Substitutions in a minibinder against a DUF4440 domain-containing protein

The target is a DUF4440 domain-containing protein with this sequence: MPEAERDAVEAAIEGELRLLDPEVRASADLLGAQLHPEFIEFGSSGGRFDRTDVIVALTEEGARPAPPITASRMTGVRLAPDVVHLTFDTDNNGRLAHRSSLWRRTEDGWLLYFHQATPFTAPPASSLTRHG

The starting design is this 74-residue minibinder: SILEEFREEFEQLFKNYDFTADRLAFAKEKYEQGGPKEKYYLHRMFDLIEQLEAIERRISELQIALEEYLKENN

The two are predicted to dock like this:
């Protein structure tokens, strides 16, 4: 894999993980710094939201404690010089989703351009340590 | 010990349930106020309801696992 491709994918993955950080999610400045001006999201409940929607709503909730969102199966591919596609799974307080993100390079670095979540239900767990 | 691990996980799940229920009440209040964010909070309520259901399923699974453990270990 070319070195430039790894650097772009690593940058996008780091950005995606920052968006899962509770401190980032609670701060309009930190959250907004990660989002492209034209950002669009199809949320896990089927809603269509833009950058302003996400920033306002998350920061209104940000004063309330929340369990951390965990990510797994993170995979990235550089589709174009200025586009990285990430796929990953999340566990948000027991609610599972497959996720797809498009990150775009700008003068301000890599910004989240598009995100989509597809919720799913895991098979019943039989293990003490499994969280589903 | 195994029993302590069960107790700790139950305690965490009950805390998460109460916590998630509080967020749902907040989202419901914001939804009922109406306005330009009404659609966002409707979807937020659905997400939080699904989270509560996931916690309930995990509690049920853990109860079954505990019963099996106690049966096997008298």
């Amino acid at each position: 894999m070319p070195e430039a491709e790894r650097d772009a994918v690593e940058a996008a993955i780091e950005g995606e993980l920052r968006l899962l950080d509770p401190e980032v999610r609670a701060s309009a400045d930190l959250l907004g710094a990660q989002l492209h001006p034209e950002f669009i999201e199809f949320g896990s409940s089927g809603g269509r939201f833009d950058r302003t929607d996400v920033i306002v709503a998350l920061t209104e909730e940000g004063a309330r404690p929340a369990p951390p969102i965990t990510a797994s199966r993170m995979t990235g591919v550089r589709l174009a010089p200025d586009v990285v596609h990430l796929t990953f799974d999340t566990d948000n307080n027991g609610r599972l989703a497959h996720r797809s993100s498009l990150w775009r390079r700008t003068e301000d670095g890599w910004l989240l351009y598009f995100h989509q979540a597809t919720p799913f239900t895991a098979p019943p767990a039989s293990s003490l340590t499994r969280h589903g | 010990s195994i029993l302590e691990e069960f107790r700790e996980e139950f305690e965490q799940l009950f805390k998460n349930y109460d916590f998630t229920a509080d967020r749902l009440a907040f989202a419901k209040e914001k939804y009922e106020q109406g306005g330009p964010k009404e659609k966002y909070y409707l979807h937020r309520m659905f997400d939080l309801i699904e989270q509560l259901e996931a916690i309930e399923r995990r509690i049920s699974e853990l109860q079954i696992a505990l019963e099996e453990y106690l049966k096997e270990n008298n």

Every binding outcome here is computed from a predicted structure, and neither is measured.

Judged against the starting design, the first running best, Q51I confers greatly diminished predicted binding. Q51, on the binder's second helix, hydrogen bonds to target N93 and lies against N93 and R95. With isoleucine there, the binder cannot be placed reliably on the target, so there are no new contacts to compare. Either the loss of the polar amide or a poor fit of the branched side chain could be responsible, and this mutant alone cannot separate the two. The starting design stays.

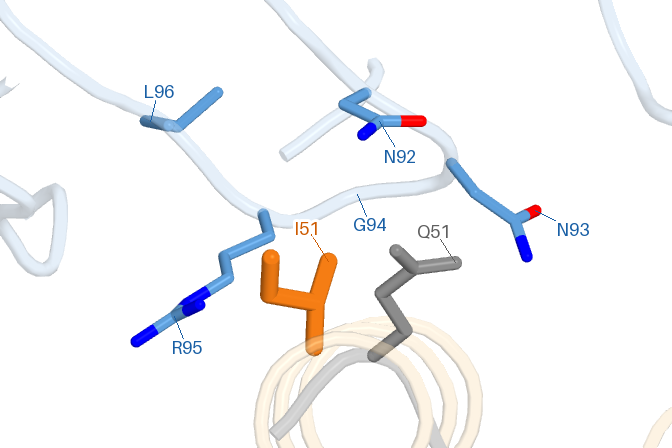
Q51I laid onto the earlier design's pose, with the old side chain in gray, the new one in orange and target residues N92 to L96 in blue. These views use one predicted model apiece and draw its polar contacts as dashes; only those that persist from model to model count as bonds in the text.

Predicted binding under F26L is preserved. F26, on the binder's first helix, rests against target E61 and R64, whereas the smaller leucine only grazes R64. Elsewhere, binder K39 gains contact with target F49 and a salt bridge to D53, which may offset the loss. A tie does not replace the running best, so F26 remains.

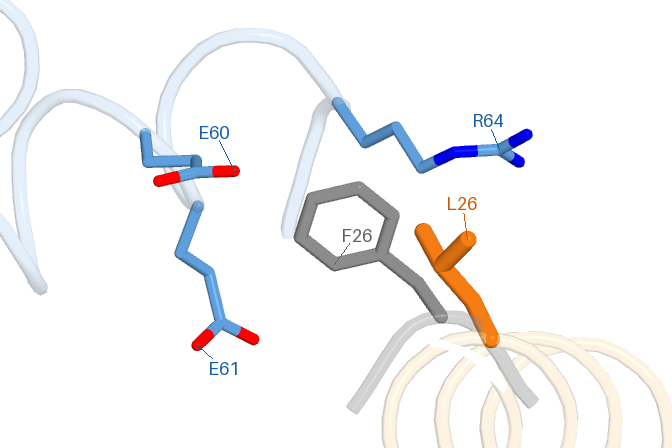
F26L beside target E60, E61 and R64.

Following F19Q, the binder is expected to bind the target more tightly. At this first-helix position, both phenylalanine and glutamine lie against P65 in a target loop, so the contacts do not explain the gain. One possibility is that a flexible polar side chain suits the loop, with its backbone polar groups, better than a large hydrophobic ring. F19Q is carried forward.

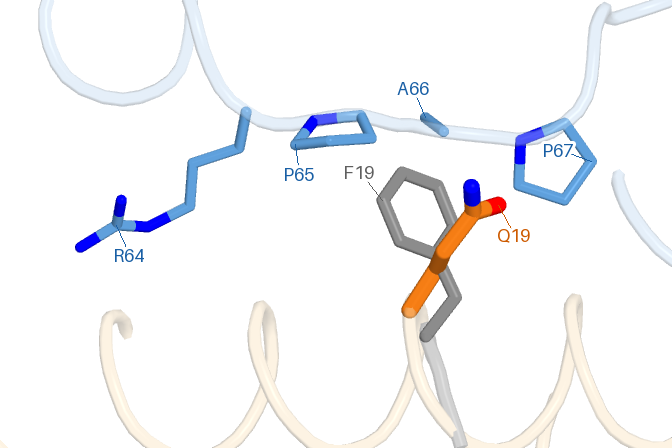
F19Q with target R64, P65, A66 and P67.

The modelled complex bearing I55V is likely no different in strength from the running best. Valine is one carbon smaller than isoleucine, yet still reaches target N93 from the second helix. Elsewhere, binder Q19 adds contacts with target A66 and P67, and binder R23 hydrogen bonds to the backbone of target R64. Extra contacts in a model do not always bring a better outcome, and I55 is kept.

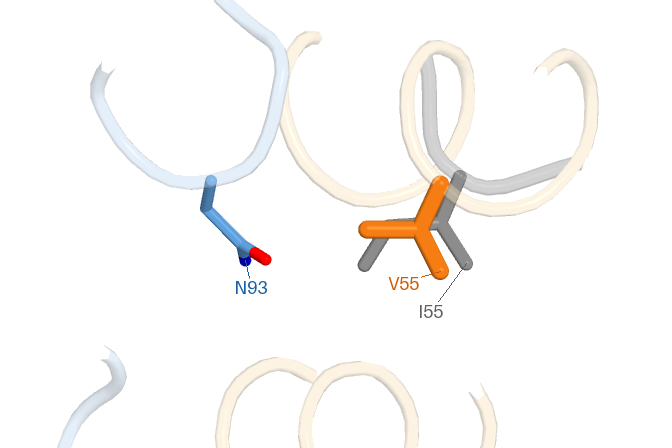
I55V next to target N93.

What Q51V does is boost predicted binding. Valine gives up glutamine's hydrogen bond to target N93 and sits against N92 and R95. The surroundings adjust too: binder T20 loses its hydrogen bond to N93, binder N16 comes into contact with that residue, and binder Q19 extends to target A66 and P67.

The glutamine hydrogen bond is therefore dispensable, at least in this background. Since valine and isoleucine are both hydrophobic and both branch close to the backbone, a reasonable inference is that the site has room for valine but not for isoleucine's extra carbon. The comparison is imperfect, because Q51I was tested without F19Q. Q51V joins the running best.

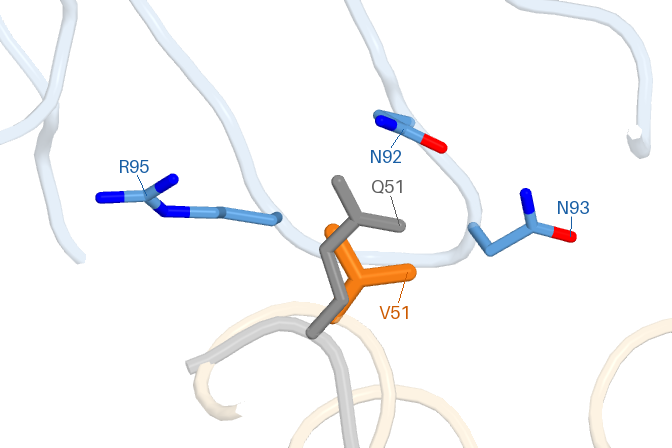
Q51V with target N92, N93 and R95.

K37Q is a predicted improvement on the running best. Position 37 lies in the loop between the binder's helices, and it touches target V56 as either lysine or glutamine. The salt bridge that K37 makes with target E60 in the starting design is already absent from the running best, so removing the charge breaks no steady pairing. Meanwhile, binder Y41 gains a hydrogen bond to the backbone of target A57, which suggests that this region may settle better against the target helix. K37Q is carried forward.

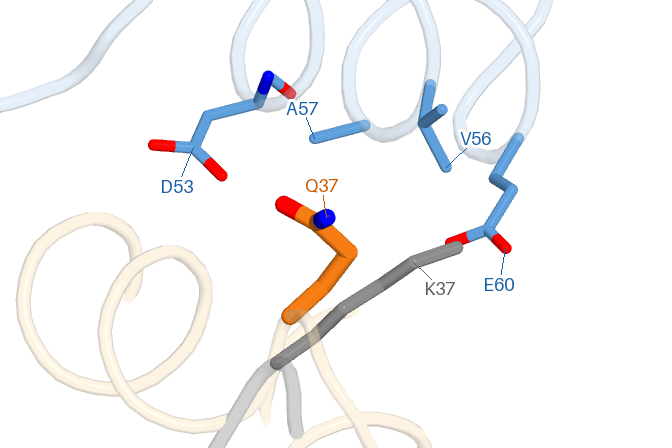
K37Q near target D53, V56, A57 and E60.

Judged against the running best, Q37R confers no real change in predicted binding. Arginine keeps the contact with target V56 and adds a salt bridge to D53. Surface salt bridges often yield little, because the charges must shed water and a long side chain must lose mobility, and that may be the case here. Q37 stays.

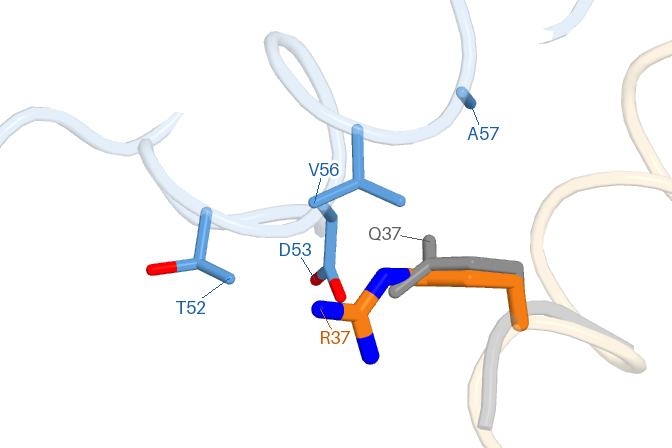
Q37R near target T52, D53, V56 and A57.

Modelled binding under E50D is essentially unchanged. On the second helix, E50 lies against target R95. The shorter aspartate keeps that contact and forms a salt bridge with R95, while binder D47 also comes to rest against the arginine. Although the charges are complementary, the new pairing brings no evident net benefit, and E50 is retained.

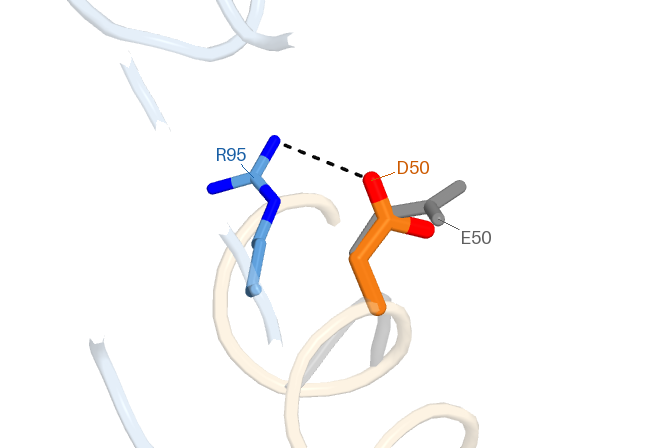
E50D beside target R95.

Following R23L, the binder is predicted to hold the target more tightly. R23, on the first helix, contacts target E61, R64 and A66, forms a salt bridge with E61, and hydrogen bonds to the backbone of R64 and P65. Leucine loses all those polar interactions but still fits against E61, R64 and A66.

Charged residues such as glutamate and arginine have hydrocarbon stems that can pack with a nonpolar partner. Leucine plausibly uses that surface without the cost of ordering and desolvating an arginine, and it also removes a positive charge from beside target R64. R23L enters the running best.

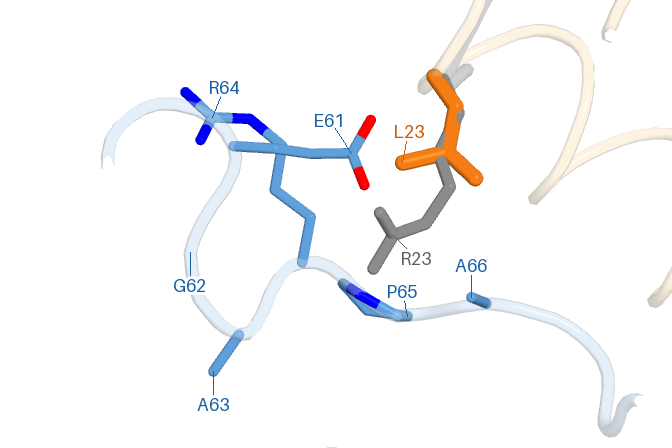
R23L along target residues E61 to A66.

The complex formed with the Q19E mutant is predicted to be about as tight as the running best. Glutamate has nearly the shape of glutamine and covers the same target residues, P65, A66 and P67. Together with F19Q, this suggests that a flexible polar side chain suits the position whether neutral or negative. Q19 is kept.

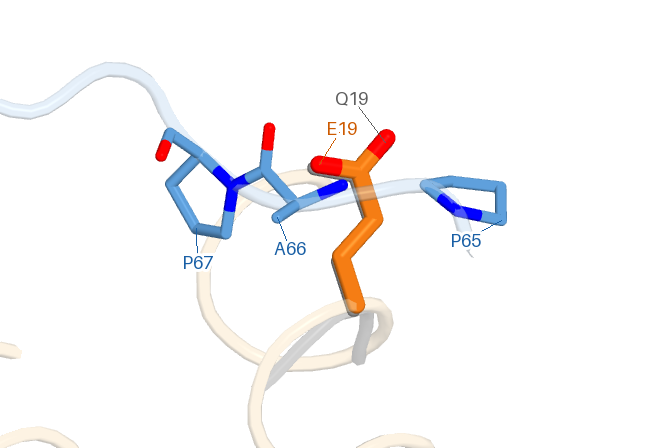
Q19E with target P65, A66 and P67.

R58Q basically leaves computed binding as it was. On the second helix, arginine leans on target N93, whereas glutamine hydrogen bonds to that residue's backbone. Binder A54 also loses contact with target R95. The exchange appears to be roughly even, and R58 stays.

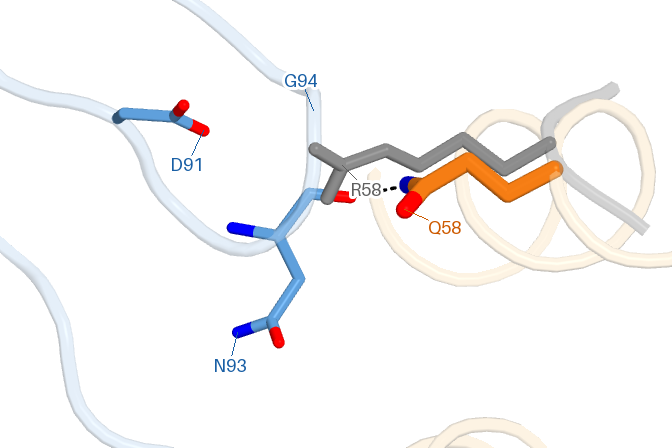
R58Q near target D91, N93 and G94.

For K39E, the prediction is no change from the running best. This position, early in the second helix, only brushes target F49 with either side chain. Reversing the charge probably matters little because the residue is so lightly engaged. The substitution is not kept.

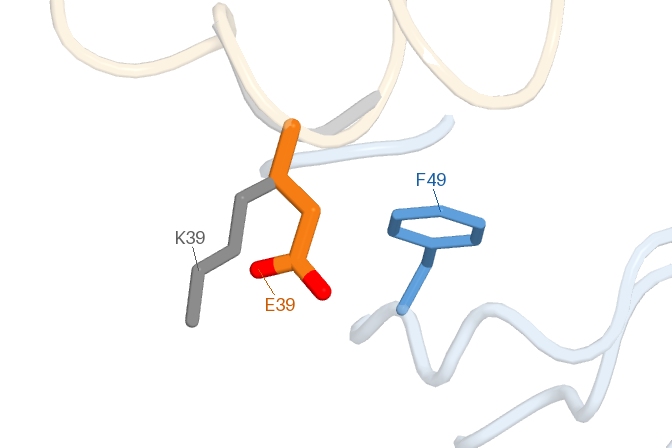
K39E near target F49.

Judged against the running best, Y41W confers about the same predicted binding. Y41, on the second helix, sits against target A57 and hydrogen bonds to E60. Tryptophan keeps the A57 contact without that bond. Elsewhere, binder Q37 gains a hydrogen bond to target D53, and binder A54 loses contact with target R95. The bond to E60 thus seems either dispensable or compensated for. Y41 remains.

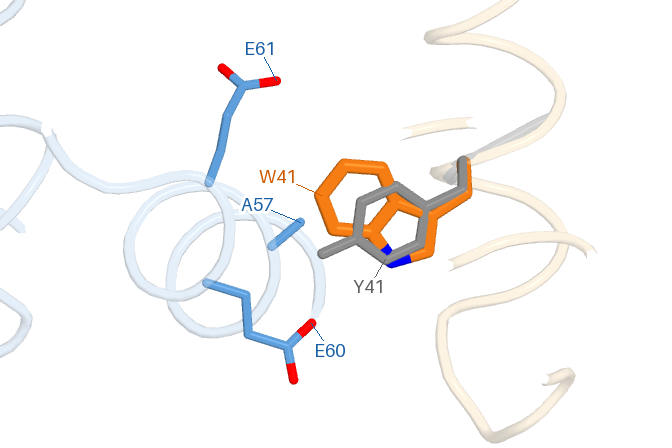
Y41W with target A57, E60 and E61.

Predicted binding under Y41L is severely impaired. Where tyrosine engages target A57 and E60, the leucine mutant yields no dependable arrangement of the complex, so its contacts cannot be read. Tryptophan also lacks the E60 hydrogen bond and is tolerated, which points to the missing aromatic ring as the likelier cause. A broad, flat side chain may cover the helix surface around the small A57 in a way that leucine cannot. The running best keeps Y41.

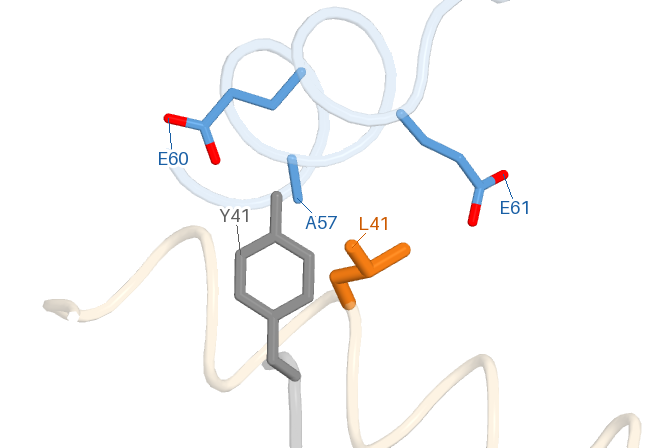
Y41L laid onto the earlier design's pose, with target A57, E60 and E61.

Following E9K, the binder is expected to bind about as tightly as the running best. E9, on the first helix, makes only glancing contact with H131 near the target's C-terminus, and lysine has no persistent partner. There is apparently little here for a charge reversal to disturb, and E9 stays.

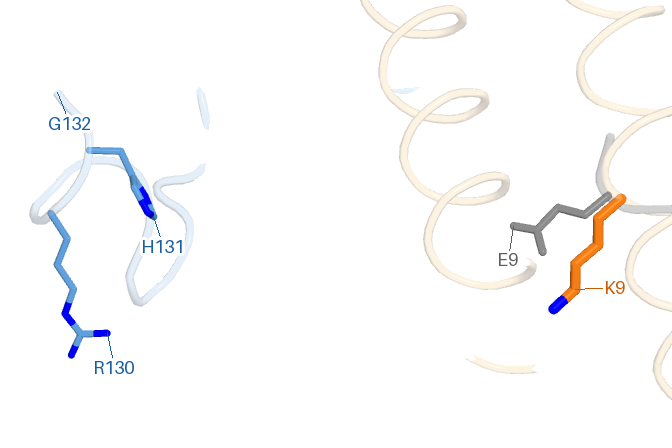
E9K near target R130, H131 and G132.

The modelled complex bearing E50M is likely no tighter or looser than the running best. Methionine lies against target R95 as glutamate does, while binder R58 loses its contact with target N93. Glutamate, aspartate and methionine all touch R95 and fare alike, so position 50 does not seem to need a negative charge. E50 is retained.

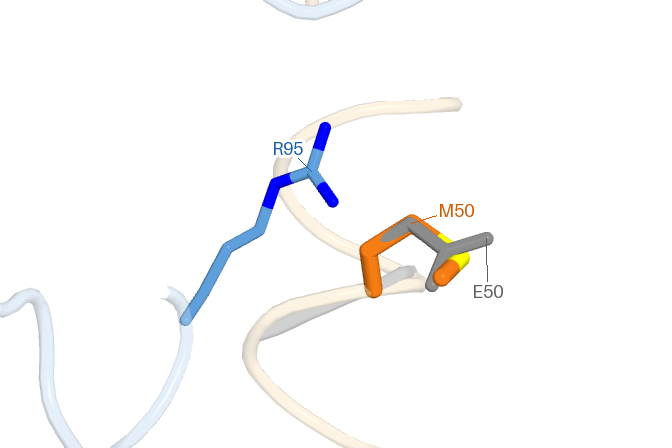
E50M beside target R95.

What L62F does is leave predicted binding where it was. L62, on the second helix, just reaches target H131, and phenylalanine makes no consistent contact with the target. The larger side chain presumably finds no surface to cover, and it is not carried forward.

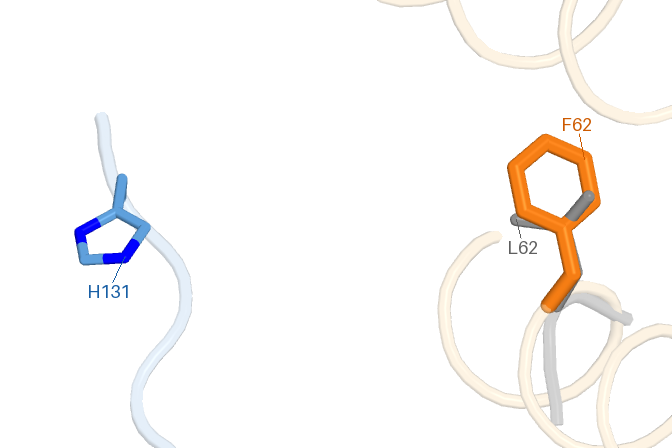
L62F near target H131.

I2Q is computed to be on a par with the running best. Neither side chain, at the start of the binder's first helix, keeps up any contact with the target. That probably explains why exchanging a hydrophobic residue for a polar one has so little effect. I2 stays.

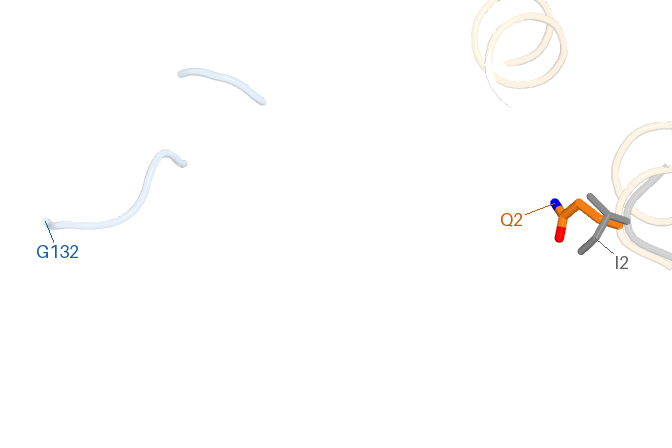
I2Q with target G132.

The best design overall carries F19Q, R23L, K37Q and Q51V. Its interface is modelled with confidence, and its predicted binding is far better than that of the starting design. Its sequence is: SILEEFREEFEQLFKNYDQTADLLAFAKEKYEQGGPQEKYYLHRMFDLIEVLEAIERRISELQIALEEYLKENN

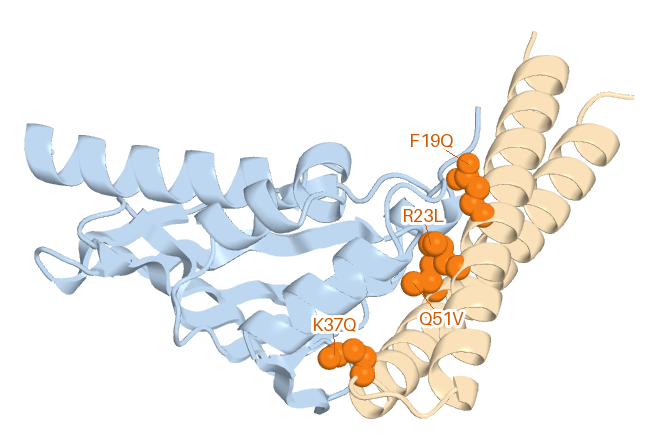
The whole final complex, with the target in pale blue, the binder in pale orange and the side chains that differ from the start as orange spheres.

Against this target, the predictions are most sensitive to binder positions 41 and 51. They favor an aromatic residue at 41, tyrosine or tryptophan, against target A57, and strongly disfavor leucine. At 51, against target N92 and R95, they favor the compact valine over glutamine, while isoleucine fares very poorly in the one background tested. They also prefer leucine to arginine at 23, against target E61, R64 and A66. At 19, along target P65 to P67, glutamine is preferred to phenylalanine, and glutamate does as well as glutamine. At 37, beside target V56, glutamine is preferred to lysine, but arginine matches glutamine, so positive charge alone does not seem to be the drawback.

Other parts of the modelled interface rest on residues that were never varied, so their requirements are untested. Binder Y40 and H43 meet target F49, binder H43 and D47 hydrogen bond to target S45, and binder K30, R44 and D47 form salt bridges with target E60, E61 and R95, respectively. The substitutions tried at binder positions 26, 50, 55 and 58, and at the peripheral positions 2, 9, 39 and 62, make little difference. Overall, the predictions favor side chains whose size and shape fit the target helix and its nearby loops, and give little reward for simply adding a salt bridge or hydrogen bond.